# Minibinder mutants against a Vibrio tapetis DUF2249 domain-containing protein

Target, the DUF2249 domain-containing protein from Vibrio tapetis: MDLQQVTSLDVSELEPPQPMQLITAALQKLAIGEVVSVKHRRIPFPLFDMLAGRFDYFCDEITSSHYQIYFWQLKDSKAKALAEHLSLNSRSKDQRDLEKLDLEKLALKKLGNHKSSSEHDK

Starting minibinder: MKFYKIREVLREAFGDSRIYLFAKKEGDFVYVYFLFESEEKESAYVAKMPLKDFEKYLKKGPEYLLGYIMDRAGEKIPPEEFEKAKKKAKKEL

Here is the predicted structure of the unmutated complex.
Amino acid sequence: MDLQQVTSLDVSELEPPQPMQLITAALQKLAIGEVVSVKHRRIPFPLFDMLAGRFDYFCDEITSSHYQIYFWQLKDSKAKALAEHLSLNSRSKDQRDLEKLDLEKLALKKLGNHKSSSEHDK
Amino acid sequence: MKFYKIREVLREAFGDSRIYLFAKKEGDFVYVYFLFESEEKESAYVAKMPLKDFEKYLKKGPEYLLGYIMDRAGEKIPPEEFEKAKKKAKKEL
């Protein structure tokens, strides 16, 4: 039975104060073993200060206007591992999305170096 | 239009936290200072925003202004700098 649960939020196009309101509401409901995953346009430094000592997180910079942030309960090693897997899976999806550029790369062929992000096999 | 206190409006979102805010108009811009205070941390910020945006968000409500400012906070400053700026601003009243 899979007891892991992920709440996914995309706040990247929402007007303030909605990003903060949605993220904090999700965190108030966060249980052990669960992760909140947030797509954001910026690094919300004041929010991180507000949550200091209450939640763990890490933030992936995908582009200068796209950050993926993962939150989980303090000392929750299972949720942390889930967040790390989500991060790796998201980057693998980004790799596949970049395949849309492969038509141009096939035409150029000079840029065909394959340094992919790592992905853990189960 | 120099001092605003918005701590009670967003209490649920910030738990035990308190937020102090004041603004200083300089021409077509406003410098907004805020201090975030909780059991765990004390942090201060200053954000510069166009006067038109400040007035727009202030009219929408203090929680909108605060959310906008926190989302676009420009520079983290020492809490001592917040207090110094607050004291100076009060003297100008």
């Amino acid at each position: 039975m899979d007891l892991q649960q992920v709440t996914s939020l995309d706040v990247s196009e929402l007007e303030p104060p909605q990003p903060m309101q949605l993220i904090t509401a999700a965190l108030q409901k966060l249980a052990i073993g669960e992760v909140v995953s947030v797509k954001h346009r910026r690094i919300p430094f004041p929010l991180f200060d507000m949550l200091a000592g209450r939640f763990d997180y890490f933030c992936d910079e995908i582009t200068s206007s796209h950050y993926q942030i993962y939150f989980w309960q303090l000392k929750d090693s299972k949720a942390k591992a889930l967040a790390e897997h989500l991060s790796l899976n998201s980057r693998s999806k980004d790799q596949r999305d970049l395949e849309k550029l492969d038509l141009e790369k096939l035409a150029l062929k000079k840029l065909g170096n394959h340094k992919s992000s790592s992905e853990h096999d189960k | 239009m120099k001092f605003y206190k918005i701590r009670e409006v967003l209490r649920e979102a910030f738990g035990d936290s308190r937020i102090y805010l004041f603004a200083k108009k300089e021409g077509d811009f406003v410098y907004v200072y805020f201090l975030f205070e909780s059991e765990e941390k004390e942090s201060a910020y200053v954000a510069k925003m166009p006067l038109k945006d400040f007035e727009k968000y202030l009219k929408k409500g203090p929680e909108y202004l605060l959310g906008y400012i926190m989302d676009r906070a420009g520079e983290k400053i020492p809490p001592e700098e917040f207090e110094k700026a607050k004291k100076k601003a009060k003297k100008e009243l």

Every structure and binding label here comes from computation, with no experimental data behind it.

## Gly67 to Leu

Gly67, in the binder's second helix, only grazes target Pro16, Pro17 and Met20. The Leu variant is annotated as affinity-enhancing in the prediction and becomes the incumbent, the design to beat. Leu67 packs against target Met20 and Gln21, probably filling space that glycine leaves empty while also favoring the helix.

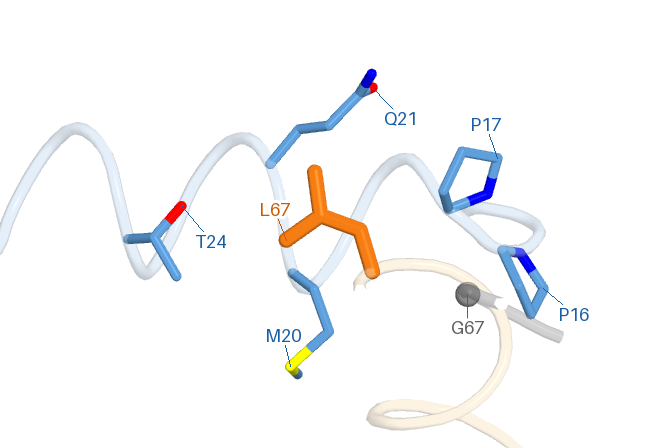
Gly67 to Leu near target Met20 and Gln21, with the old side chain gray, the new one orange and target residues blue. Throughout, dashed lines are the polar contacts of just the one model drawn; the discussion ignores those that don't recur across predictions.

## Tyr45 to His and Asp71 to Arg

Binder Tyr45, on the fourth strand, rests on target Pro46 and hydrogen-bonds to Asp49. Binder Asp71, in the second helix, touches target Pro16, Pro19 and Met20, hydrogen-bonds to His40 and forms a salt bridge with Arg42. The mutant's predicted classification is strongly affinity-reducing. No reliable pose emerges. Placing a positive charge beside target Arg42 is a plausible cause, though His45 may contribute.

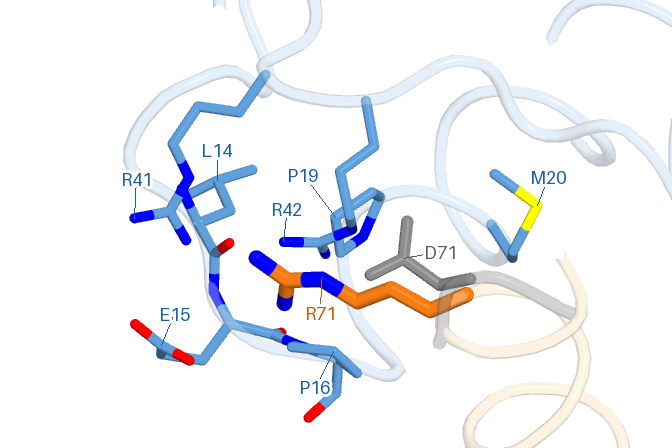
Asp71 to Arg, laid onto the earlier pose, near target Pro16, Met20 and Arg42.

## Asp71 to Gln and Lys76 to His

Binder Asp71 pairs with target Arg42, and binder Lys76, in a loop, pairs with target Asp49. Replacing both is a large predicted loss for binding. The model cannot place the mutant confidently, perhaps because two largely neutral side chains cannot sustain those salt bridges.

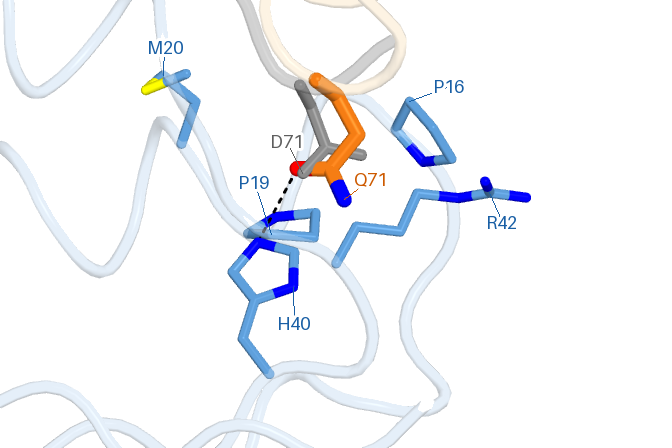
Asp71 to Gln near target His40 and Arg42.

## Lys41 to Arg

Binder loop residue Lys41 lies against target Asp49 and Ala52, forming a salt bridge with the aspartate. The Arg variant is annotated as affinity-preserving in the model, and the incumbent stays. Arg41 keeps the salt bridge but gives up the packing, suggesting that either positive side chain serves.

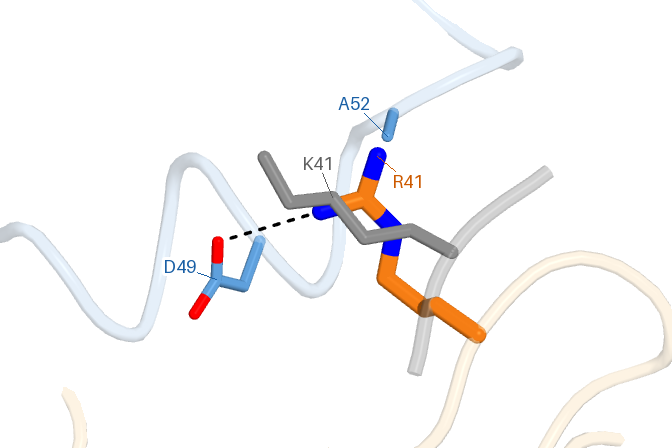
Lys41 to Arg near target Asp49 and Ala52.

## Glu12 to Asp and Ser17 to Lys

In a binder loop, Glu12 brushes target Arg54 and Ser17 brushes target Met50. This mutant is classified as strongly affinity-enhancing by the prediction and becomes the incumbent. Asp12 packs on target Met50, while Lys17 lies against Met50 and Ala52 and hydrogen-bonds to the backbone of both. Lysine's reach and charge may suit the exposed carbonyls at this target helix's end, but neither replacement is tested alone.

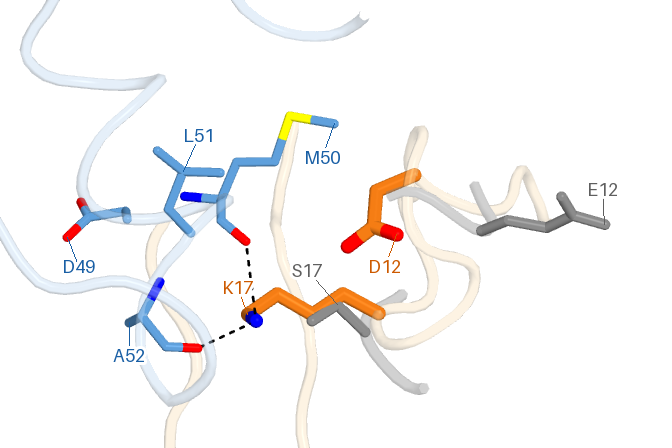
Ser17 to Lys and Glu12 to Asp near target Met50 and Ala52.

## Phe14 to Leu and Arg72 to Ile

Binder loop residue Phe14 covers target Leu27, Gln28, Met50, Leu51, Arg54 and Phe55. Binder Arg72, in the second helix, touches target Pro16 and sits near the like-charged Arg42. The pair is predicted to be binding-neutral and is not kept. Leu14 retains only target Leu27, Met50 and Leu51, and Ile72 still touches Pro16. Relief from charge repulsion may offset the reduced packing.

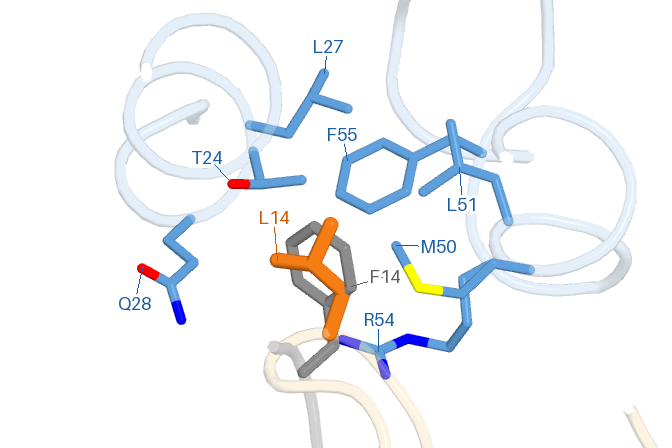
Phe14 to Leu near target Leu27, Met50, Leu51 and Phe55.

## Val9 to Ile and Ala13 to Leu

In the same binder loop, Val9 has no stable target contact and Ala13 hydrogen-bonds through its backbone to target Gln28. The variant is annotated as lowering predicted affinity and is dropped. Ile9 also finds no partner, while Leu13 covers target Thr24, Leu27, Gln28, Leu51 and Phe55. The hydrogen bond disappears, and binder Phe14 leaves target Leu27 and Gln28. Contacts are traded, and they do not clearly explain the decline.

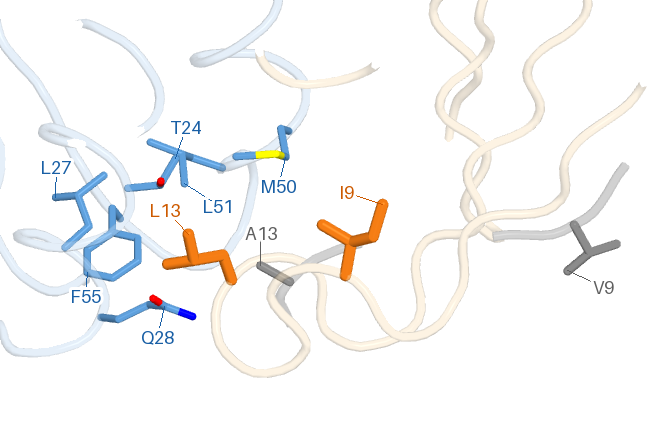
Ala13 to Leu and Val9 to Ile near target Leu27, Gln28 and Phe55, with the old binder laid onto the new pose.

## Phe36 to Tyr and Ser43 to Asn

Phe36, on the binder's third strand, packs against target Pro46, Asp49 and Met50. Ser43, on its fourth, touches target Asp49. The computed classification for this mutant is strongly affinity-reducing. Asn43 gains a hydrogen bond to target Asp49, but Tyr36 loses Pro46. The added hydroxyl or the larger amide may crowd the sheet, though such modest contact changes hardly account for so large a drop.

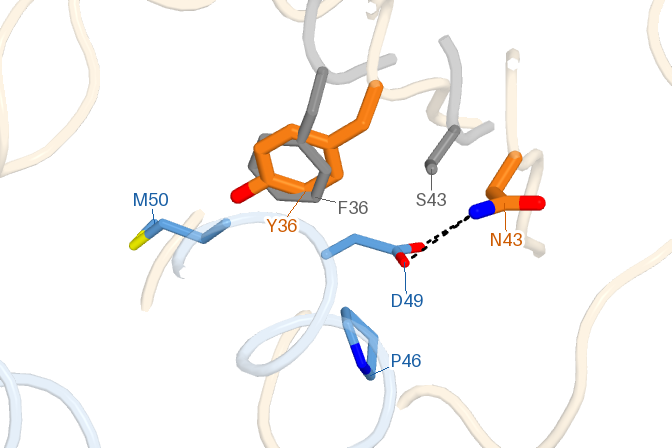
Phe36 to Tyr and Ser43 to Asn near target Pro46, Asp49 and Met50.

## Asp12 to Phe and Asp71 to Thr

Binder Asp12 touches target Met50, while binder Asp71 packs on target Pro16 and Met20 and bonds to His40 and Arg42. These replacements are a large loss for modelled binding. No dependable pose is found. Threonine lacks the charge to pair with target Arg42, and the bulky Phe12 may also disturb the binder loop.

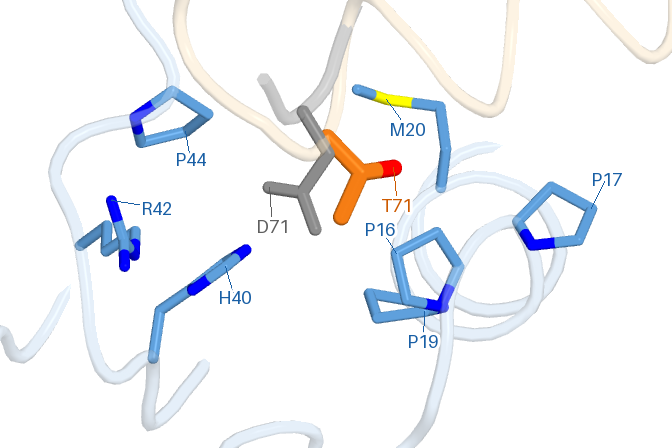
Asp71 to Thr near target Met20, His40 and Arg42.

## Ser43 to Thr and Leu67 to Ala

In the incumbent, binder Ser43 touches target Asp49 and binder Leu67 rests on target Met20. The variant is annotated as affinity-lowering in the prediction. Both new residues keep those partners, but binder Met70 loses target Leu47, and binder Asp71 swaps its hydrogen bond to target His40 for one to the Met20 backbone. Alanine probably fills less of the space that leucine occupies, although Thr43 could share the cost.

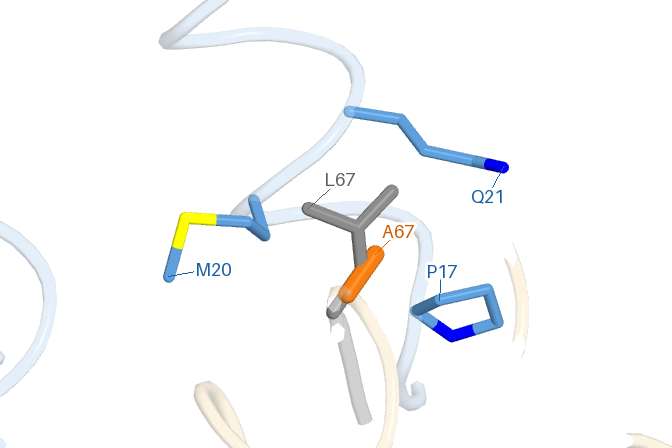
Leu67 to Ala near target Pro17, Met20 and Gln21.

## Asp71 to Glu

Binder Asp71 sits against target Pro16 and Met20 and bonds to His40 and Arg42. The Glu mutant falls in the predicted affinity-reducing class. Glu71 keeps all those contacts, and adds packing on target Pro19 and a hydrogen bond to the Met20 backbone. The contacts do not explain the result, but the longer side chain may fit with more strain. Charge alone appears insufficient here.

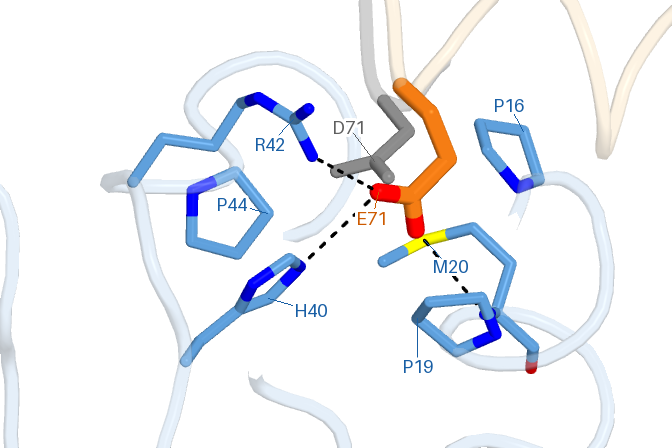
Asp71 to Glu near target Pro19, Met20, His40 and Arg42.

## Ala13 to Ser and Asp71 to Asn

Binder Ala13 makes a backbone hydrogen bond to target Gln28, and binder Asp71 engages target His40 and Arg42. The combination is a large expected loss for binding. Ser13 scarcely reaches target Gln28. Asn71 has only a backbone hydrogen bond to target Arg42, losing both the salt bridge and the His40 bond. Asparagine is nearly aspartate's shape, which points to the missing charge, though Ser13 is a confounder.

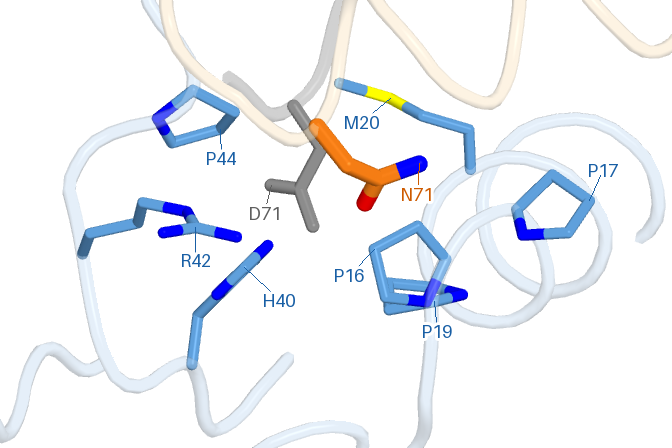
Asp71 to Asn near target Met20, His40 and Arg42.

## Ala13 to Leu and Arg72 to Ile

Binder Ala13 bonds through its backbone to target Gln28, while binder Arg72 touches target Pro16 close to Arg42. This variant is annotated as enhancing predicted affinity and becomes the incumbent. Leu13 spreads over target Thr24, Leu27, Gln28, Met50, Leu51 and Phe55, and binder Asp12 gains a backbone hydrogen bond to target Arg54. Ile72 keeps target Pro16 without the like charge. Hydrophobic coverage and reduced repulsion may work together, since neither replacement gave a gain with its earlier partner.

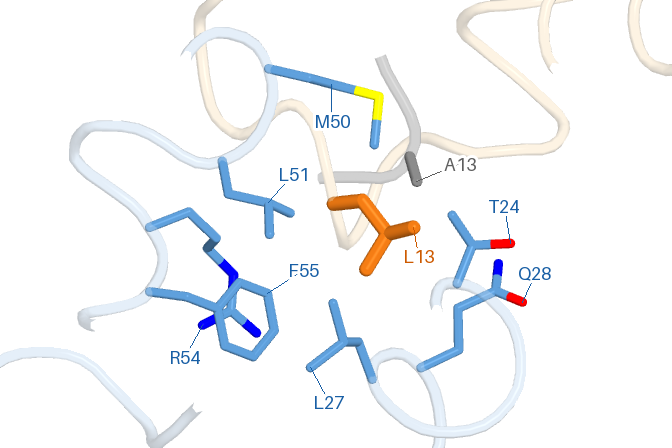
Ala13 to Leu near target Leu27, Met50, Leu51 and Phe55, with the old binder laid onto the new pose.

## Leu13 to Tyr

Binder Leu13 occupies the patch around target Leu27, Met50, Leu51 and Phe55. The prediction classifies the Tyr mutant as affinity-reducing. Tyr13 packs only on target Thr24 and Gln28, with a backbone hydrogen bond to the latter, while binder Phe14 moves onto target Thr24, Leu51 and Phe55. The long, polar-tipped ring probably cannot settle where leucine does.

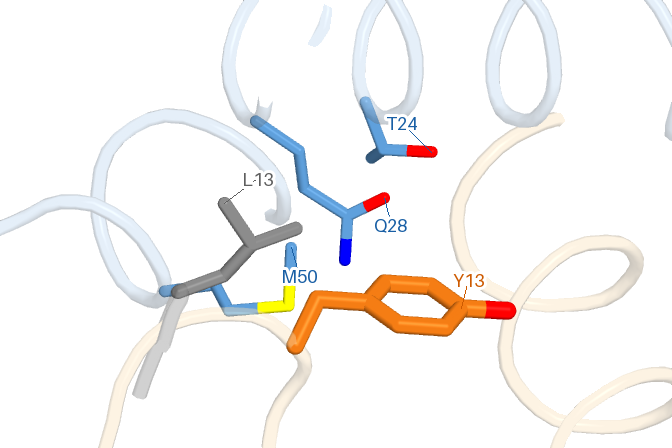
Leu13 to Tyr near target Thr24, Gln28 and Met50, with the old binder laid onto the new pose.

## Leu67 to Ile

Binder Leu67 lies against target Met20 and Gln21. Its replacement with Ile is a predicted loss for binding. Ile67 touches the same two residues, so the contacts offer no explanation. Branching close to the backbone may suit the helix less well or alter the fit.

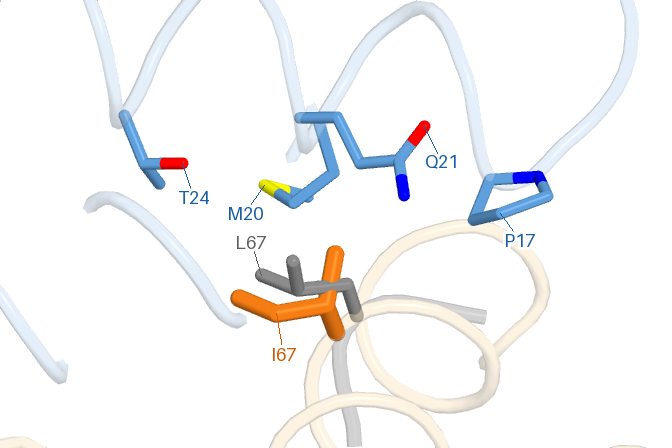
Leu67 to Ile near target Met20 and Gln21.

## Asp12 to Phe and Lys76 to Ile

Binder Asp12 has a backbone hydrogen bond to target Arg54, and binder Lys76 has a salt bridge with target Asp49. The variant is annotated as sharply lowering computed affinity. Phe12 preserves the backbone bond, whereas Ile76 makes no lasting contact. The lost salt bridge is a likely cause, but Phe12 also appears in another strongly disfavored mutant, and neither replacement is isolated.

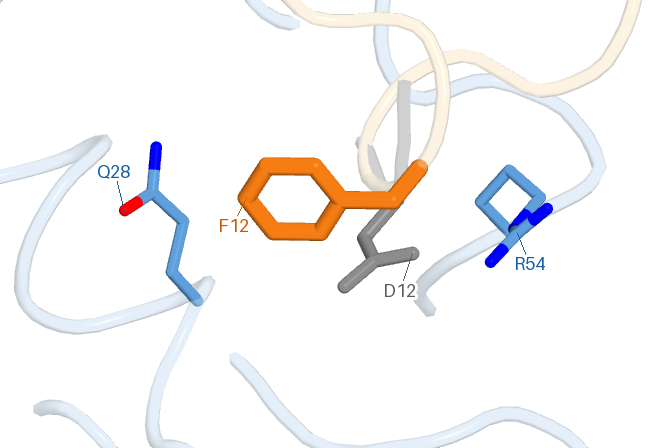
Asp12 to Phe near target Gln28 and Arg54.

## Lys17 to Phe and Phe34 to Val

Binder Lys17 packs on target Met50 and hydrogen-bonds to the backbone of Met50 and Ala52. Phe34, on the binder's third strand, touches target Pro46. The mutant's modelled classification is affinity-reducing. Neither new residue holds a target contact, and binder Leu13 slips off target Met50 and Leu51. Phenylalanine cannot donate lysine's hydrogen bonds, and valine is probably too short to reach the proline.

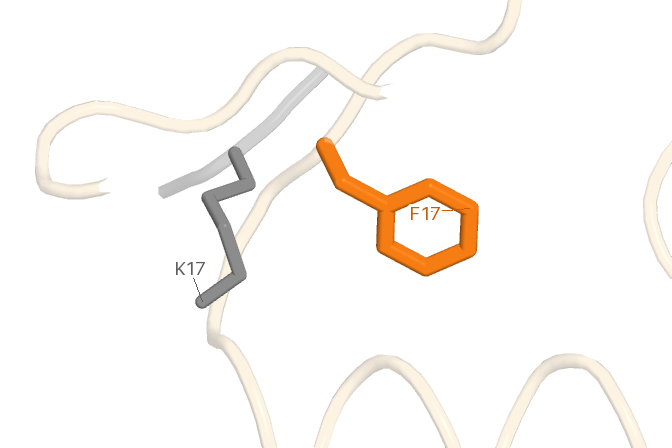
Lys17 to Phe, with the old binder laid onto the new pose.

## Tyr68 to Phe and Met70 to Pro

In the binder's second helix, Tyr68 covers target Pro16 and Pro17, and Met70 reaches target Met20, Pro46, Leu47 and Met50. The pair is a large predicted loss for binding. Phe68 keeps both prolines, but Pro70 retains only target Met20. Proline is the likelier cause, since it removes a long hydrophobic side chain and tends to distort helices.

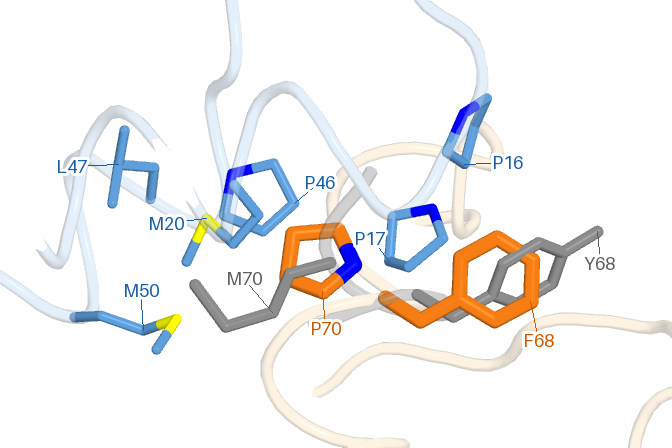
Met70 to Pro and Tyr68 to Phe near target Pro16, Met20, Pro46 and Met50.

## Phe14 to Leu and Tyr64 to Asn

Binder Phe14 now packs only on target Met50, and Tyr64, in the binder's second helix, touches target Pro17. The variant is annotated as affinity-enhancing in the model and becomes the incumbent. Leu14 keeps target Met50, while Asn64 just skims target Gln21. The contacts do not explain the gain. With binder Leu13 covering the hydrophobic patch, a ring at position 14 may be unnecessary.

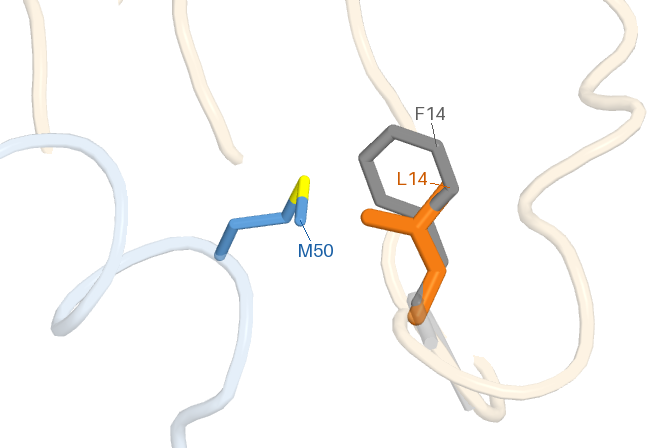
Phe14 to Leu near target Met50.

## What the predictions favor

The best design overall carries Glu12 to Asp, Ala13 to Leu, Phe14 to Leu, Ser17 to Lys, Tyr64 to Asn, Gly67 to Leu and Arg72 to Ile. It has a confidently modelled interface and is predicted to bind far better than the start.

Final design: MKFYKIREVLRDLLGDKRIYLFAKKEGDFVYVYFLFESEEKESAYVAKMPLKDFEKYLKKGPENLLLYIMDIAGEKIPPEEFEKAKKKAKKEL

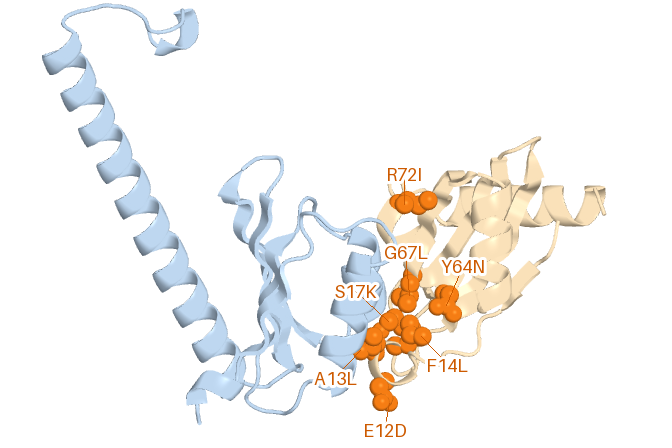
The whole final complex, with the target pale blue, the binder pale orange and side chains that differ from the start as orange spheres.

The predictions favor well-fitted hydrophobic side chains on the target's helices. Binder Leu13 covers the patch around target Leu27, Leu51 and Phe55, Leu67 rests on target Met20 and Gln21, and Met70 spans target Met20 to Met50. Binder Phe34, Phe36 and Tyr45 surround target Pro46, while Tyr68 and Ile72 cover target Pro16.

Among polar positions, they favor positive residues at binder 41 and 76 facing target Asp49, and lysine at binder 17 for the target's Met50 and Ala52 backbone. Aspartate at binder 71 outperforms every mutant that replaces it, although the final model shows it bonded to the target Met20 backbone, without the Arg42 salt bridge.

Single replacements argue against Tyr13, Ile67 and Glu71 in the binder. Paired ones, less conclusively, argue against neutral or positive residues at 71, loss of the charge at 76, Phe12, Pro70, and Tyr36 together with Asn43.